Designing a nanobody against a bacterial ester cyclase

The target is a bacterial ester cyclase: MGDVMDTSKAVIQRFNREVIENGDMAAFAELVAPDFVNHSAPPGVSPGPDGFAGFFTGMLHPALSDIRVHIHEQIEENGKVVTRKTIEATHTGAFFGQPASGKRIAIHAMDIVVVRDGKYAEHWSCADLYGALAQIRAA

The starting nanobody, numbered sequentially along its chain, is: EVQLVESGGGLVQAGESLRLSCAASGSSSSIKAAGWYRQPPGKQREGVAAISAAGMTLYAESVKGRFAISKANAKNTVYLQMNSLRPEDTAVYYCKVRLESGSYWGQGTQVTVSS

All structures here, and all gains, losses and neutral effects, are computed rather than measured.

The A50F variant of the binder is predicted to lose a great deal of affinity. Ala50, in CDR2, rests against the target's Met25, and with phenylalanine there the binder finds no reliable placement. The likely reason is that an aromatic ring needs more room than this spot offers.

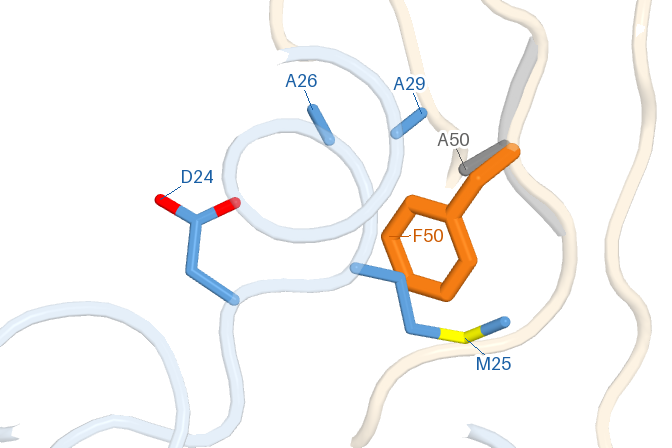
A50F, overlaid on the earlier pose, with the old side chain gray, the new one orange and the target's Asp24, Met25, Ala26 and Ala29 blue. Each close-up shows one of several predicted models, with close polar atoms joined by dashes; the description keeps to bonds found in a majority of the models.

The L99F variant's predicted binding roughly parallels that of the starting design, which remains the best so far. Neither leucine nor phenylalanine at this CDR3 position keeps in contact with the target, which fits the neutral result.

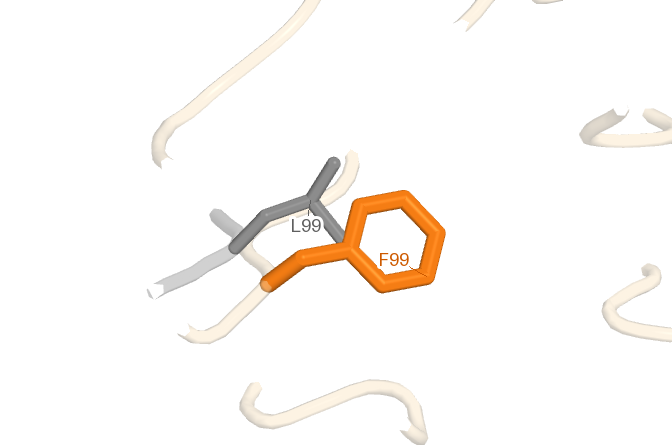
L99F, with no target residue close enough to draw.

Placed together in the best design so far, A33I and M56R seem highly unfavorable to predicted binding. The binder's Ala33, in CDR1, lies against the target's Ala29 and Glu30, and its Met56, in CDR2, against Pro49. The variant has no dependable bound structure. Isoleucine may crowd one site, or arginine may bring charge to a nonpolar one; we cannot separate the two.

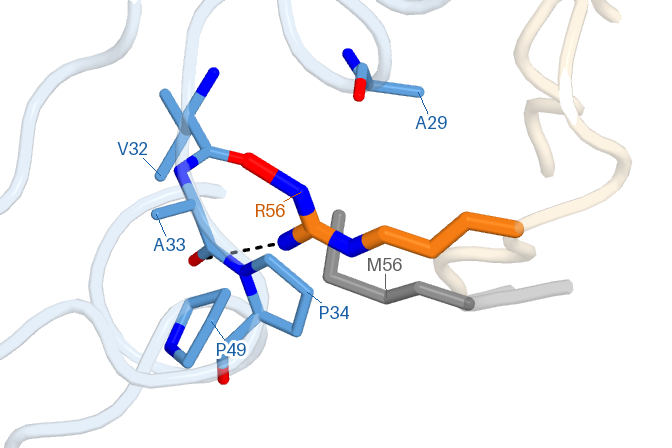
M56R near the target's Ala29, Pro34 and Pro49.

Once K32T and K96H are introduced, the modelled interaction weakens sharply. The binder's Lys32 (CDR1) and Lys96 (CDR3) form salt bridges with the target's Glu30 and Asp24, respectively. Threonine is neutral and histidine mostly so, and the variant's position becomes uncertain. Lost charge pairing is a plausible cause, though either mutation could be responsible.

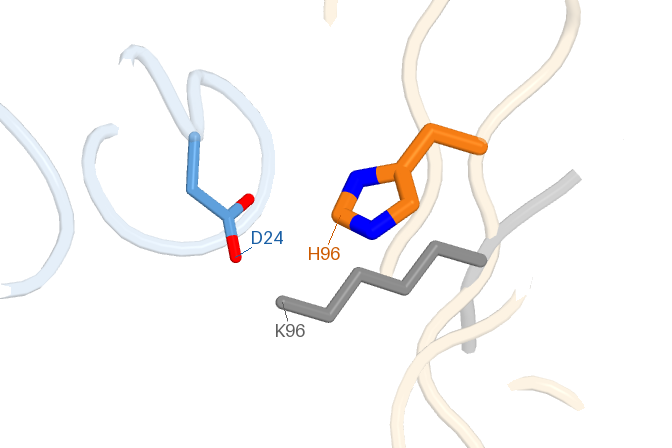
K96H beside the target's Asp24.

The G35V variant is expected to lose much of its affinity. Gly35, in CDR1, only grazes the target's Ala26, and with valine no convincing complex emerges. A light contact at glycine need not mean spare room: its lack of a side chain may be what lets the target approach.

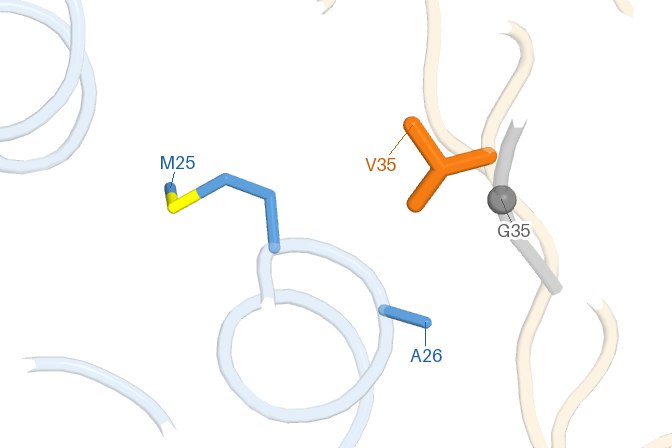
G35V near the target's Met25 and Ala26.

In predicted binding, the R98P variant falls far below the best design so far. Arg98, in CDR3, forms salt bridges with the target's Glu18 and Glu30, although it also sits near the like-charged Arg14. With proline, the binding mode is unresolved. Proline cannot donate a hydrogen bond and constrains the backbone, and either property may matter.

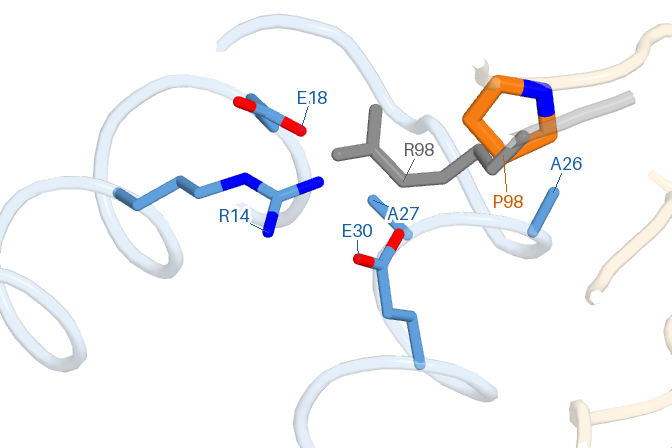
R98P near the target's Arg14, Glu18 and Glu30.

It seems that G35K is strongly unfavorable to predicted binding. The binder again has no settled position once the glycine next to the target's Ala26 is replaced. Since valine and lysine differ so much in chemistry, their shared bulk is the simplest explanation.

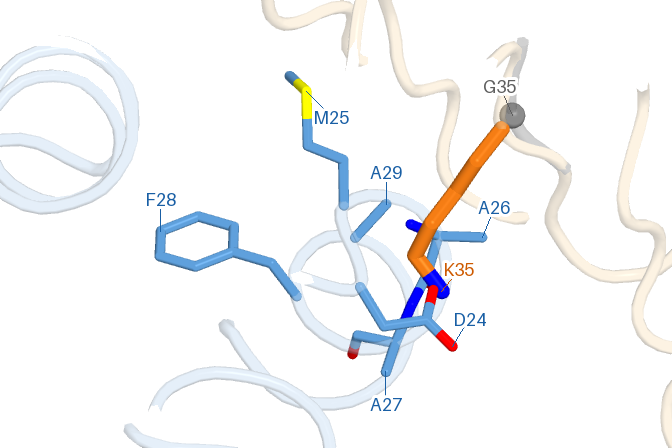
G35K, overlaid on the earlier pose, near the target's Asp24, Met25 and Ala26.

Once Y59T is introduced, the computed interaction strengthens, and this variant becomes the best design so far. Both tyrosine and threonine at this CDR2 position only brush the target's Met25 and Thr57, so the changes appear elsewhere. The binder's Ala60 now meets Thr57, while its Glu61 gains a backbone hydrogen bond with Thr57 and rests on Gly58. The binder's Ala33 loses contact with Ala29. The smaller side chain may let the neighboring stretch settle closer to the target.

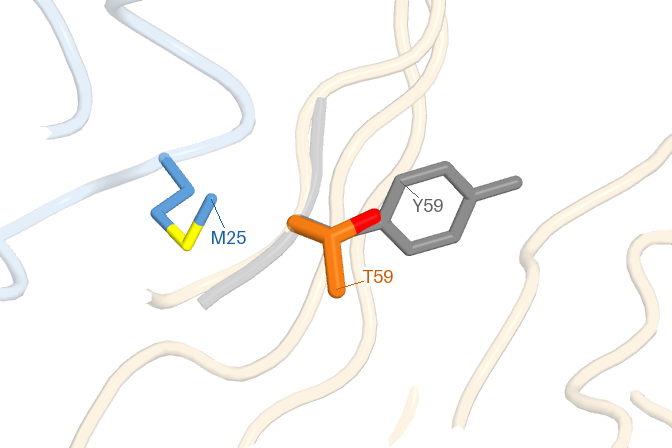
Y59T beside the target's Met25.

The L58W variant, built on Y59T, suffers a large predicted loss of affinity. Leu58, in CDR2, sits against a nonpolar patch formed by the target's Phe28, Ala29 and Pro49. Tryptophan is also hydrophobic but probably too large, and no trustworthy complex results.

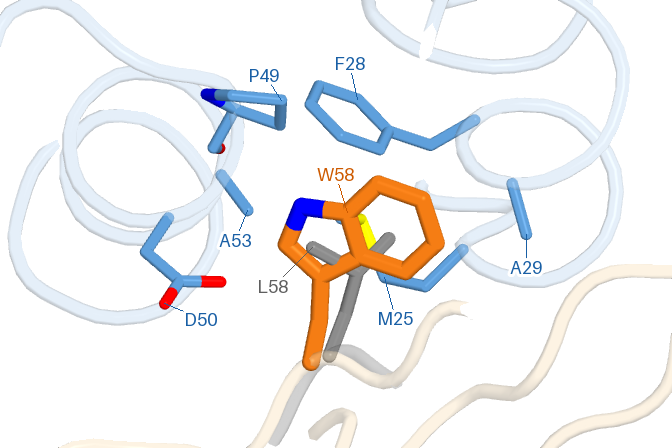
L58W near the target's Phe28, Ala29 and Pro49.

The L58M variant's modelled binding underperforms the best design so far by a wide margin. Methionine keeps the target's Phe28 and Ala29 but loses Pro49, and the binder's Glu61 loses its backbone hydrogen bond with Thr57 and its contact with Gly58. In return, the binder's Tyr37 hydrogen-bonds to the backbone of Met25, and its Arg98 reaches Glu18 and Ala26, without making up the deficit. The patch appears to need leucine's branched shape as well as its hydrophobicity.

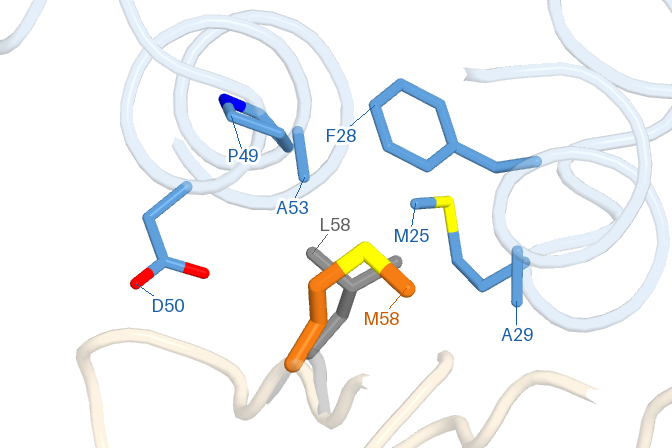
L58M near the target's Phe28, Ala29 and Pro49.

In the best design so far, S52A seems unfavorable to predicted binding. Serine and alanine at this CDR2 position both touch the target's Ala29, so the contacts do not explain the loss. The hydroxyl might help shape the binder's own loop.

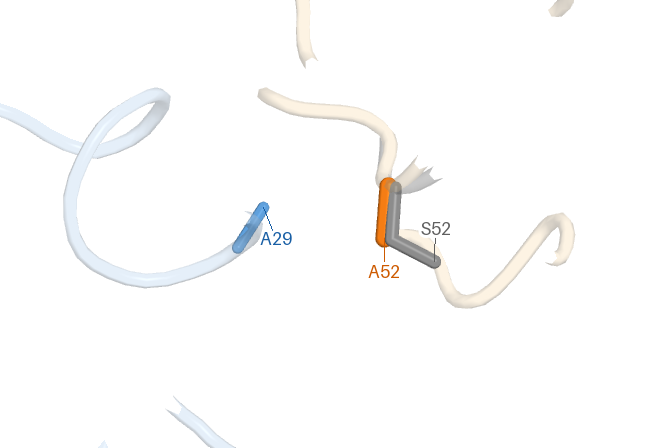
S52A beside the target's Ala29.

Once R98N is introduced, the predicted interaction strengthens, giving a new best design so far that carries Y59T and R98N. Asparagine replaces arginine's salt bridge to the target's Glu30 with a hydrogen bond and removes the positive charge near Arg14. The binder's Lys32 now also lies against Glu30, and its Ala33 regains Ala29. A short, neutral, polar side chain plausibly satisfies Glu30 while avoiding repulsion.

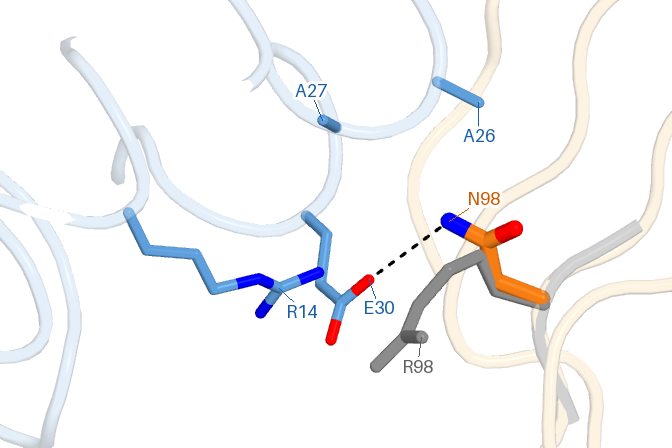
R98N near the target's Arg14 and Glu30.

The S52L variant is predicted to lose affinity heavily. Serine fits against the target's Ala29, whereas leucine leaves the binder without a clear docking position. Together with S52A, this suggests that the site favors a residue that is both small and polar.

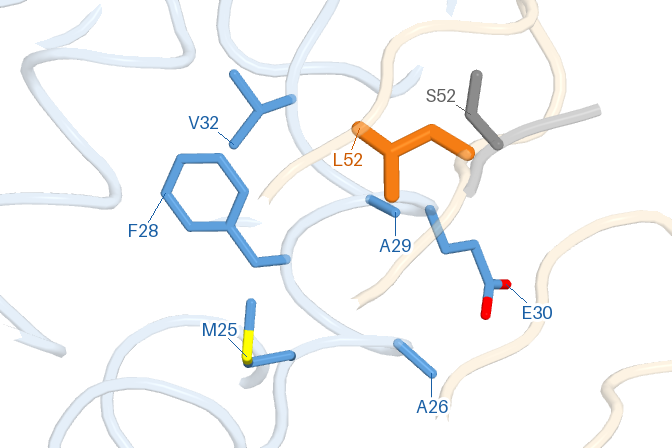
S52L, overlaid on the earlier pose, near the target's Phe28, Ala29 and Glu30.

With A54S and M56G, expected binding falls far short of the best design so far. In CDR2, Ala54 skims the target's Pro34, and Met56 lies against both Pro34 and Pro49. The variant cannot be placed with any certainty. Glycine removes a nonpolar side chain and may loosen the loop, but the serine could contribute too.

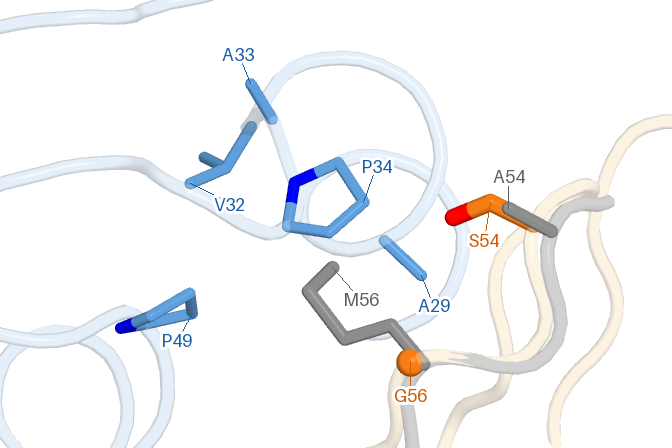
M56G and A54S, overlaid on the earlier pose, near the target's Pro34 and Pro49.

It seems that S28T and L99F together are favorable to predicted binding, and both join Y59T and R98N in the best design so far. Neither the binder's position 28, in CDR1, nor its position 99 holds a lasting contact with the target before or after, so contacts leave the gain unexplained. L99F alone was neutral, but in an earlier background, so we cannot assign the credit to S28T.

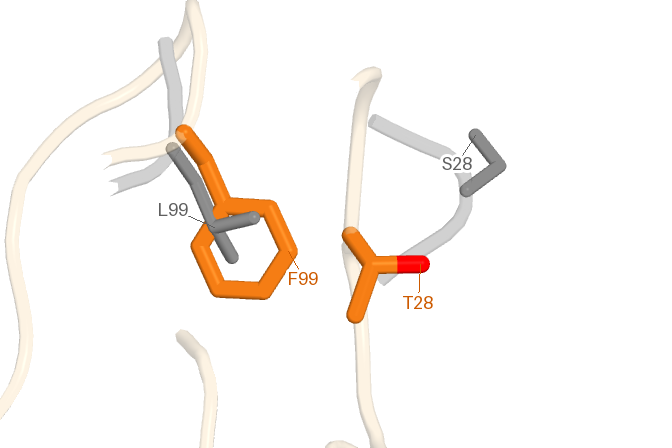
S28T and L99F, with no target residue close enough to draw.

Once N98M is introduced, the modelled interaction weakens greatly. Methionine lies against the target's Ala26, Ala27 and Glu30 but gives up asparagine's hydrogen bond to Glu30. Considering arginine, proline and asparagine as well, we can infer that a hydrogen-bond donor matters more here than added nonpolar contact.

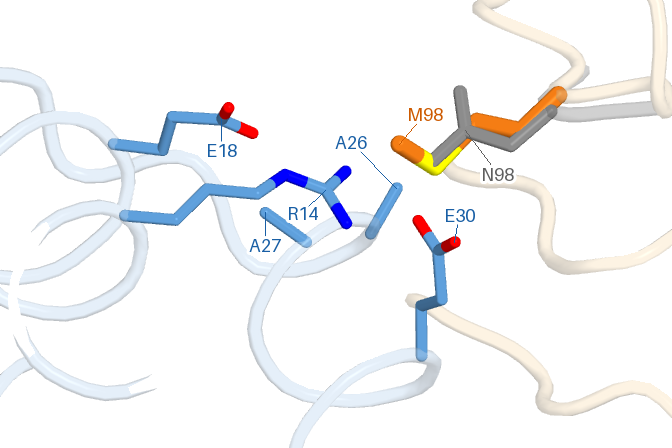
N98M near the target's Ala26, Ala27 and Glu30.

The variant with A33L and L58I shows a steep computed drop in affinity. The binder's Ala33 nestles against the target's Ala26, Ala29 and Glu30, and its Leu58 against Phe28, Ala29 and Pro49. After the mutations, no stable arrangement is identified. Extra bulk at 33 or the shifted branch at 58 could each spoil a close fit.

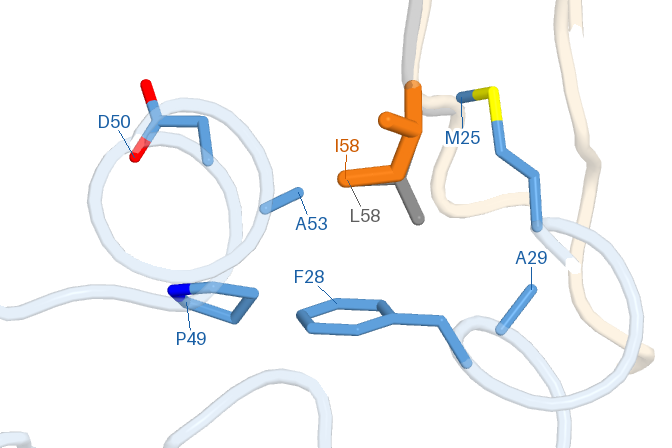
L58I, overlaid on the earlier pose, near the target's Phe28, Ala29 and Pro49.

The best design overall carries S28T, Y59T, R98N and L99F. It is predicted to bind far better than the start, with a confidently modelled interface, and its sequence is: EVQLVESGGGLVQAGESLRLSCAASGSTSSIKAAGWYRQPPGKQREGVAAISAAGMTLTAESVKGRFAISKANAKNTVYLQMNSLRPEDTAVYYCKVNFESGSYWGQGTQVTVSS

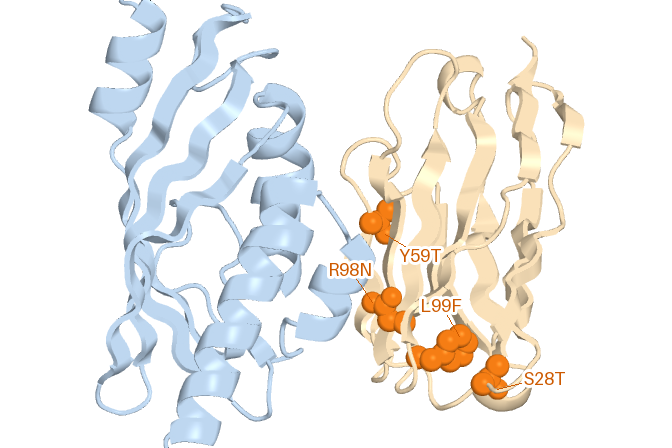
The final complex, with the target pale blue, the binder pale orange and the side chains that differ from the start as orange spheres.

The predictions favor a binder that fits closely around the target's helical stretch from Met25 to Glu30 and supplies polar partners for Asp24 and Glu30. The binder's Lys96 pairs with Asp24, while its framework Tyr37, never varied, hydrogen-bonds to Asp24 and the backbone of Ala26. Glu30 takes a salt bridge from Lys32 and a hydrogen bond from position 98, where asparagine is preferred to arginine, and both to proline or methionine.

For the nonpolar surface, the predictions favor the binder's Leu58 against Phe28, Ala29 and Pro49, and retain Met56 against Ala29, Pro34 and Pro49. Small residues suit the closest approaches: Gly35, Ala50, Ser52 and probably Ala33. Threonine is preferred to tyrosine at 59, although the neighboring contacts it first brought are not evident in the final interface. The changes to avoid are added bulk at the tight positions, loss of the hydroxyl at 52, a differently shaped side chain at 58 and removal of the lysine pair. The evidence for Lys32, Ala33, Met56 and Lys96 is less direct, since each was changed only alongside another residue.